Engineer: The target is a bacterial methylmalonyl-CoA epimerase: MFGRIDHIGVAVEDIDAAIELYRDGFGMELAHRETVESQGVEAVLLDVGDGHVELLAPLGPDTPVGKYLAKNGTGLHHVAYAVDDIDSALEKIAAAGIQLIDSEPRVGIRDSRVAFLHPRSTGGVLTEIVEPAGGH

All changes are to an 88-residue minibinder, which starts as: RRKMTKKDKEIRKKLKKFFEKLLKENGLSKDDYGFWAYINERNNLTVKAWDDNYKEIIKVTLRYGSTYEEYKKVFKEKFEAYLRYLRQ

Here is the predicted structure of the unmutated complex.
Amino acid sequence: MFGRIDHIGVAVEDIDAAIELYRDGFGMELAHRETVESQGVEAVLLDVGDGHVELLAPLGPDTPVGKYLAKNGTGLHHVAYAVDDIDSALEKIAAAGIQLIDSEPRVGIRDSRVAFLHPRSTGGVLTEIVEPAGGH
Amino acid sequence: RRKMTKKDKEIRKKLKKFFEKLLKENGLSKDDYGFWAYINERNNLTVKAWDDNYKEIIKVTLRYGSTYEEYKKVFKEKFEAYLRYLRQ
């Protein structure tokens, strides 16, 4: 079902300071930076092998990531697993009795198709399923 | 894509306070809900709310020039629908 870990998401307060740590401190290449107004977040992808670290900074304190930071501070936010066919994967996941947040895929960063699983069914870890654009 | 005006920012601010009031009146904590507003791809102000599991529970988009009172009315209707969903 899952081909690889596509990315881990890290919630941060200051996206530029986080970029300095990961890019300049750890030597990761910055692959993409995007403002996702519809989710109230700025996202940055840094390359790590065949996967990524995704830095997430809130556009405001009342956004979902802003609320996460207020409760939890900076840290790991979610894990994302790559799949070849997200529609088939979601059918299998739902048939296994795993709760979905997203019953249907939505458009993600870099034109991916994504869906989140409910942390109650994943051992408390917010989990994303991603079908990358162009099958990569 | 147009930028948010002072009127758009005022609608966001007033709707956030209204949402917090609705939550409190119904025994729900504002700390468990997200709220945001932005200009969508069609240049209209969209207002969203999310639950504590990042599920979108309210989405209101009205035409450019719509007033706070128009947003408030539709937002309240969708909040009431959310309450009915919770009681199932």

Where does it sit?

Analyst: Across the target's Glu37 to Gln39 loop, its Asp62 to Lys71 stretch, and a patch around His118. All structures and outcomes here are computed predictions, not measurements.

Engineer: Would K55Y strengthen the binder's grip?

Analyst: No, it weakens the predicted grip. The binder's loop residue Lys55 rests against target Ile101. Tyrosine keeps that contact, reaches target His118 and hydrogen-bonds to Gln99 and Leu100's backbone. Binder Tyr54, however, leaves target Pro64 for Ile101 and Pro119, which may outweigh those gains.

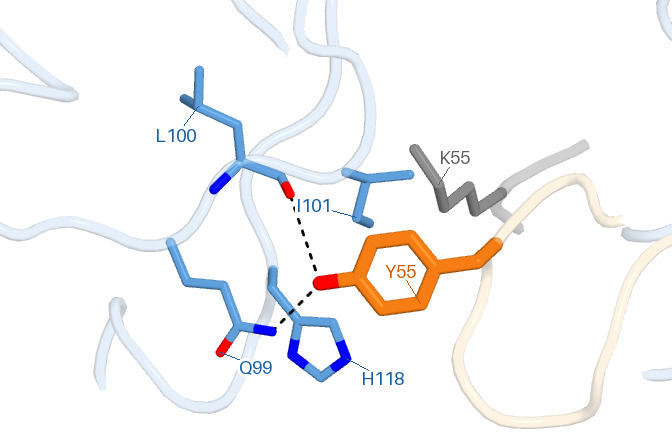
K55Y, with the old side chain gray, the new one orange, and target Gln99, Leu100, Ile101 and His118 blue. Each close-up shows one of several predicted models, with close polar atoms joined by dashes; the text follows the consensus of the predictions, so the two can differ.

Engineer: Would Y38F be a step backward?

Analyst: Yes, predicted binding worsens sharply. Tyr38, on the binder's first strand, lies against target Glu37 and Ser38. Phenylalanine yields no reliable placement, so the missing hydroxyl may matter beside this polar loop.

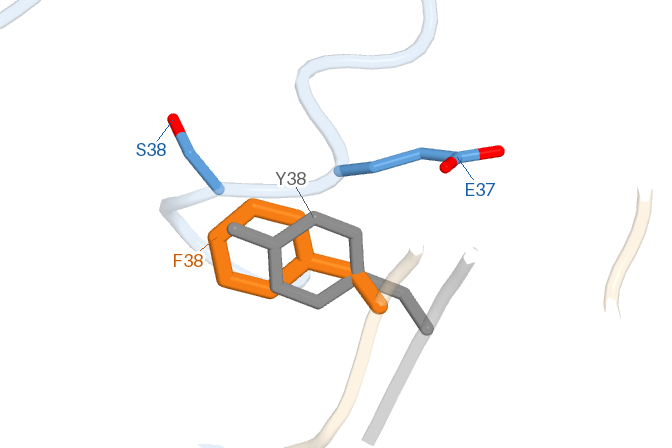
Y38F beside target Glu37 and Ser38.

Engineer: Is W50Y worth pursuing?

Analyst: No, it is predicted to bind far worse. Trp50, on the binder's second strand, covers target Pro64. The smaller ring may cover it less well, though this variant's position is uncertain.

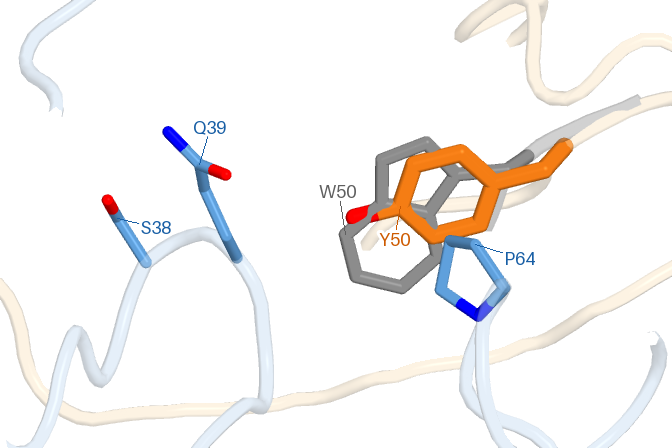
W50Y with target Ser38, Gln39 and Pro64.

Engineer: Does D31S+Y54L make it bind better?

Analyst: No, modelled binding falls steeply, with no dependable docking. In the binder's loops, Asp31 only grazes target Lys67 and Lys71, while Tyr54 nestles against target Pro64 and Leu126. Losing the ring seems the likelier cause, but neither change is isolated.

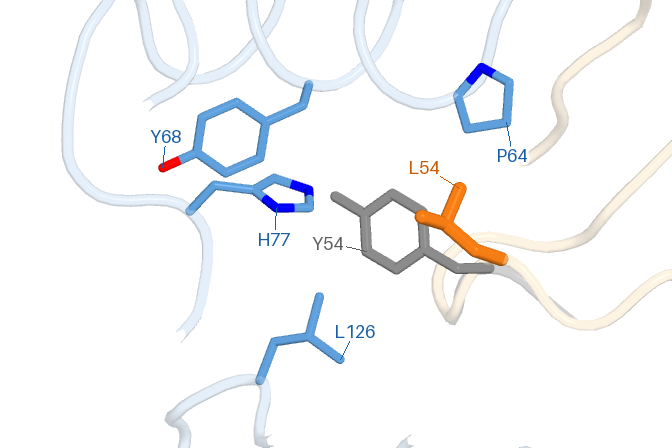
Y54L laid onto the earlier pose, with target Pro64, Tyr68, His77 and Leu126.

Engineer: How is binding affected by K30I+F35L?

Analyst: Very negatively, in the prediction. Binder Lys30 and Phe35 hydrogen-bond through their backbones to target Lys67 and Asp62, respectively. The variant has no trustworthy placement, which those bonds don't explain, since neither uses the replaced side chains.

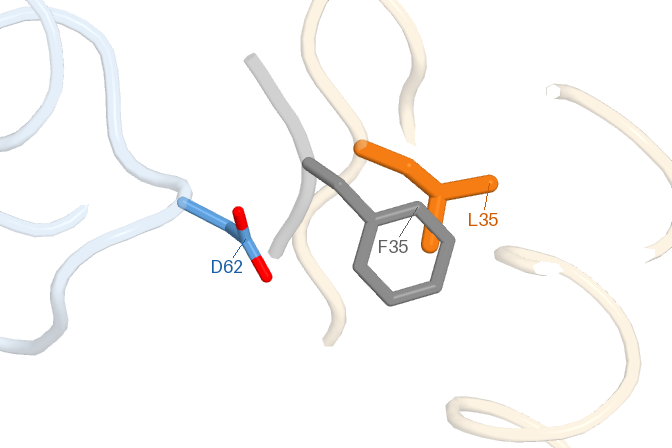
F35L beside target Asp62.

Engineer: Is D52N likely to make the binder stickier?

Analyst: No, it is expected to be far less sticky. Binder Asp52 forms a salt bridge from its loop to target Lys71. Asparagine, similarly shaped but neutral, leaves the docking uncertain, suggesting the charge matters.

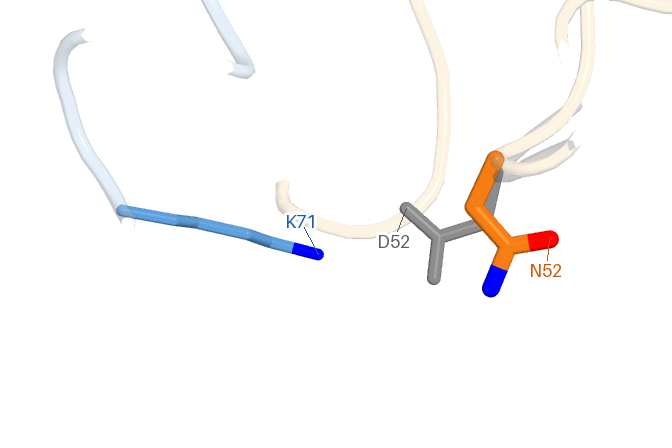
D52N laid onto the earlier pose, with target Lys71.

Engineer: Would N53H strengthen the grip?

Analyst: Yes, it strengthens predicted binding and becomes the current lead. The binder's loop residue Asn53 touches and hydrogen-bonds to target His118. Histidine gives up that bond but lies against both His118 and Pro119, so a flat ring may suit these two cyclic side chains.

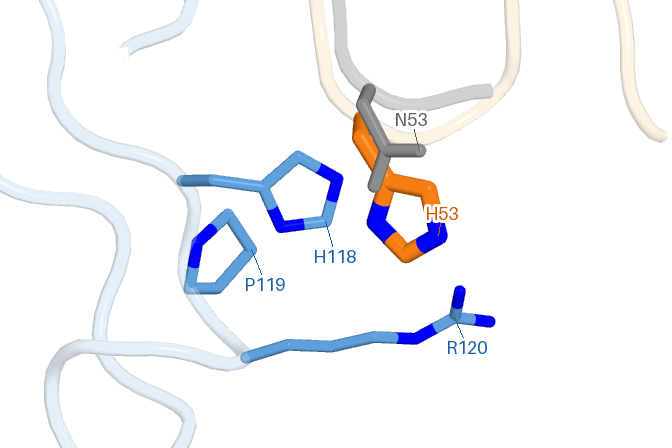
N53H with target His118, Pro119 and Arg120.

Engineer: Would H53N+Y54D be a step backward from there?

Analyst: Yes, computed binding worsens greatly, and no clear arrangement emerges. This undoes the last gain and removes binder Tyr54's ring from target Pro64, His77, Phe116 and Leu126. Aspartate's charge probably suits that largely nonpolar patch poorly.

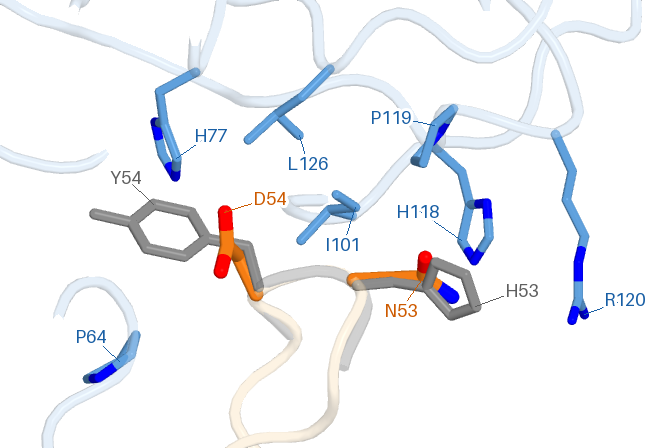
H53N+Y54D laid onto the earlier pose, with target residues including Pro64, His77, His118 and Pro119.

Engineer: Is K48G worth pursuing?

Analyst: No, it is modelled to bind much worse. Lys48, on the binder's second strand, hydrogen-bonds to target Ser38's backbone. Glycine makes no lasting contact, and binder Tyr33's backbone bond to target Lys67 also goes, perhaps because glycine loosens the sheet.

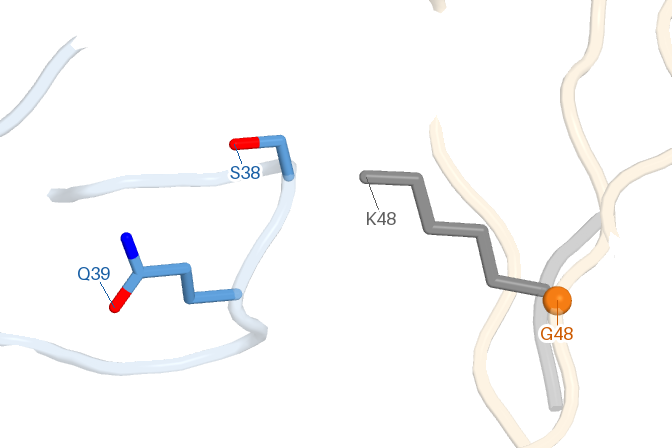
K48G beside target Ser38 and Gln39.

Engineer: Does K16A+Y38L improve binding?

Analyst: No, predicted binding drops sharply. Lys16, on the binder's first helix, forms a salt bridge with target Asp62, which alanine scarcely reaches. Binder Leu38 still meets target Glu37 and Ser38, but without tyrosine's ring or hydroxyl. Either change could be responsible.

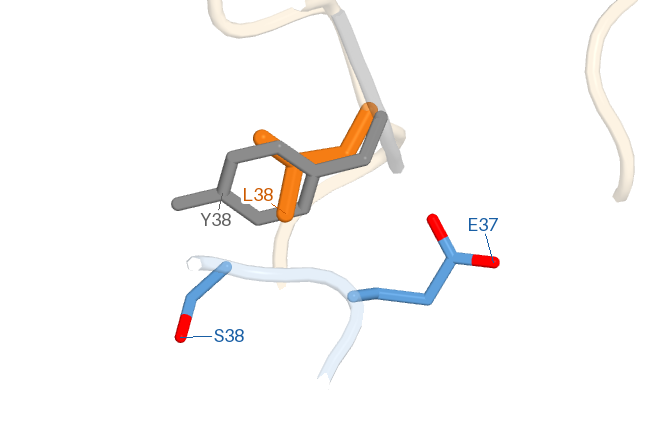
Y38L beside target Glu37 and Ser38.

Engineer: How does W50Y affect binding in the current lead?

Analyst: Very negatively again, as modelled. Binder Trp50 touches target Gln39 and Pro64 here; tyrosine keeps Pro64 and hydrogen-bonds to Ser38's backbone, but loses Gln39. Binder Tyr54 swaps target Phe116 for Tyr68, and binder Lys55 leaves target Ile101. The new bond apparently cannot repay the disturbed packing.

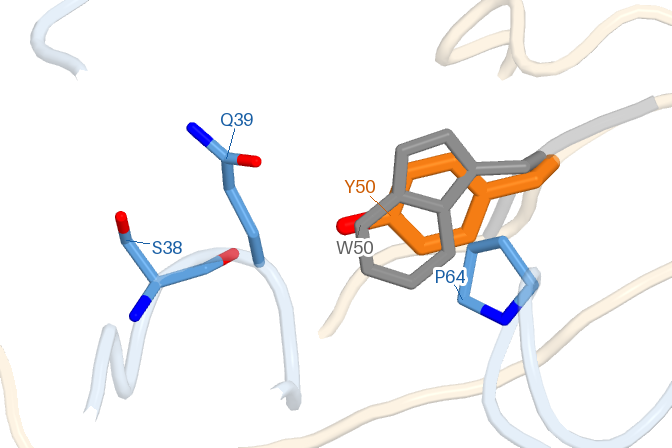
W50Y with target Ser38, Gln39 and Pro64.

Engineer: Is H53R likely to make it stickier?

Analyst: No, far less sticky is the prediction. Binder His53 rests on target His118 and Pro119, whereas arginine gives no convincing placement. Its flexible, positive side chain may fit poorly near target Arg120.

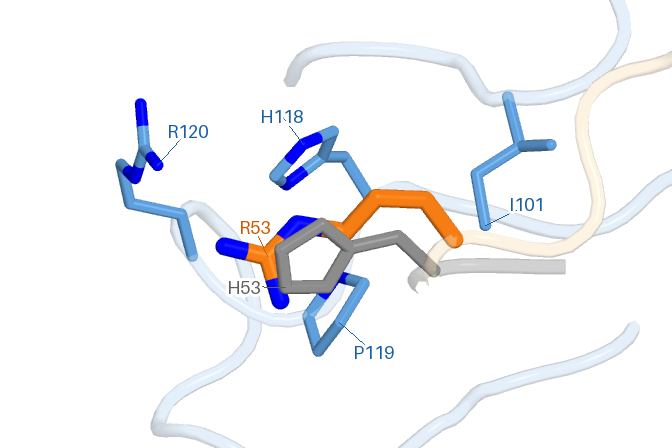
H53R with target Ile101, His118, Pro119 and Arg120.

Engineer: Would D32R+F35Y strengthen the grip?

Analyst: No, it greatly weakens the computed grip, leaving the new contacts uncertain. Binder Asp32 pairs with target Lys71, so arginine could turn attraction into repulsion. The hydroxyl added to binder Phe35, whose backbone bonds to target Asp62, might also contribute.

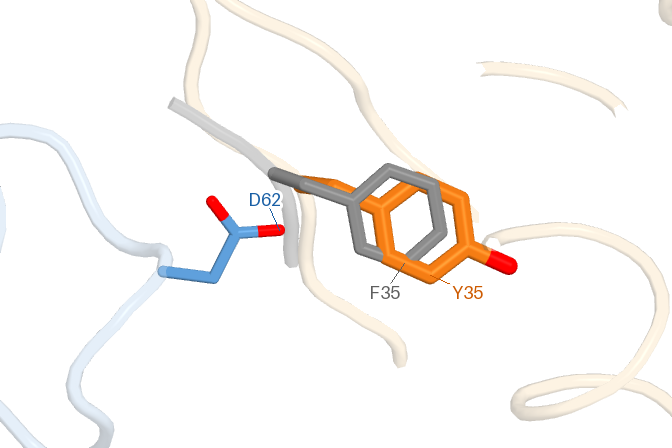
F35Y beside target Asp62.

Engineer: Would F35K+K55Y be a step backward?

Analyst: Yes, a large one for predicted binding, with no reliable docking. Binder Phe35 sits by target Asp62, and binder Lys55 against target Ile101. K55Y is unfavorable alone, and putting a charge in place of the strand's aromatic ring may compound that.

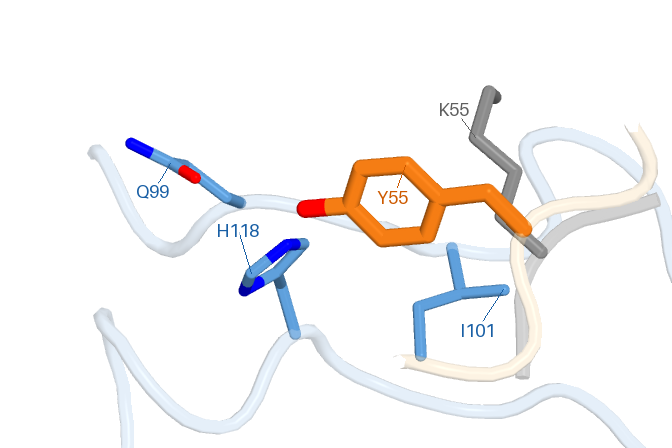
K55Y laid onto the earlier pose, with target Gln99, Ile101 and His118.

Engineer: Is G34A worth pursuing?

Analyst: Yes, it is predicted to bind better, and joins His53 in the current lead. Gly34, on the binder's first strand, only brushes target Asp62, Thr63, Pro64 and Lys67. Alanine settles against Thr63 and Pro64, its methyl plausibly filling a small gap while steadying the strand.

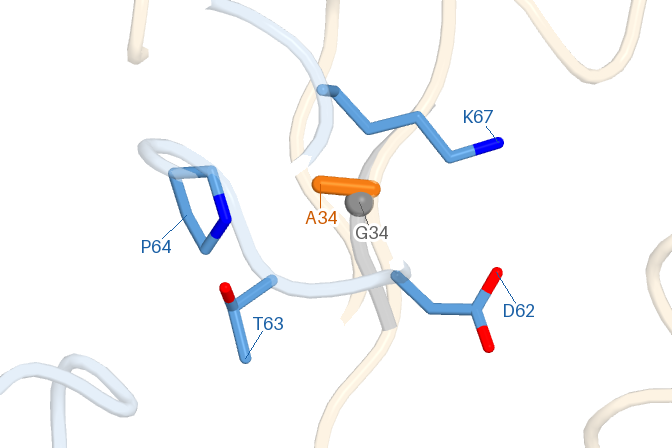
G34A with target Asp62, Thr63, Pro64 and Lys67.

Engineer: Does K16L+H53Y make it bind better?

Analyst: Yes, modelled binding goes up, and both changes are kept. Binder Leu16 still touches target Asp62, without lysine's salt bridge. Binder Tyr53 retains histidine's contacts with target His118 and Pro119 and adds a hydrogen bond to Arg120, while binder Tyr54 loses target His77. The new bond may explain the gain, but this round doesn't separate the changes.

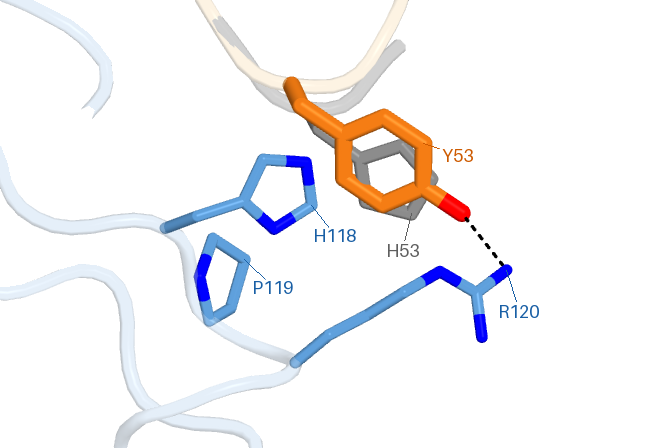
H53Y with target His118, Pro119 and Arg120.

Engineer: Which design is best overall?

Analyst: The one carrying K16L+G34A+N53Y relative to the start. It has a confidently modelled interface and far better predicted binding: RRKMTKKDKEIRKKLLKFFEKLLKENGLSKDDYAFWAYINERNNLTVKAWDDYYKEIIKVTLRYGSTYEEYKKVFKEKFEAYLRYLRQ

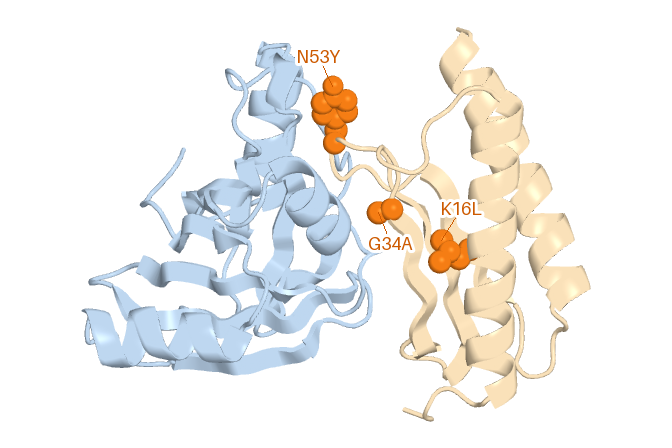
The final complex, with the target pale blue, the binder pale orange and the side chains of K16L+G34A+N53Y as orange spheres.

Engineer: So what does this target want from a binder?

Analyst: The predictions favor close packing around target Pro64, supplied by a small alanine at binder position 34, tryptophan at 50 and tyrosine at 54. At 53, they favor a ring against target His118 and Pro119, with tyrosine also reaching Arg120.

Around that core, they favor binder Tyr38 and Lys48 beside target Ser38, and acidic side chains at binder positions 32 and 52 facing target Lys71. Binder Trp36 and the backbone bonds from 30, 33 and 35 also carry the interface, though their importance isn't tested directly. A salt bridge from binder position 16 appears dispensable.

They disfavor shrinking the binder's aromatic contacts, removing Tyr38's hydroxyl or Asp52's charge, and placing glycine at 48, arginine at 53 or tyrosine at 55. Replacing binder Phe35 also looks risky, though it is only changed in pairs. Extra hydrogen bonds do not guarantee better predicted binding when neighboring packing shifts.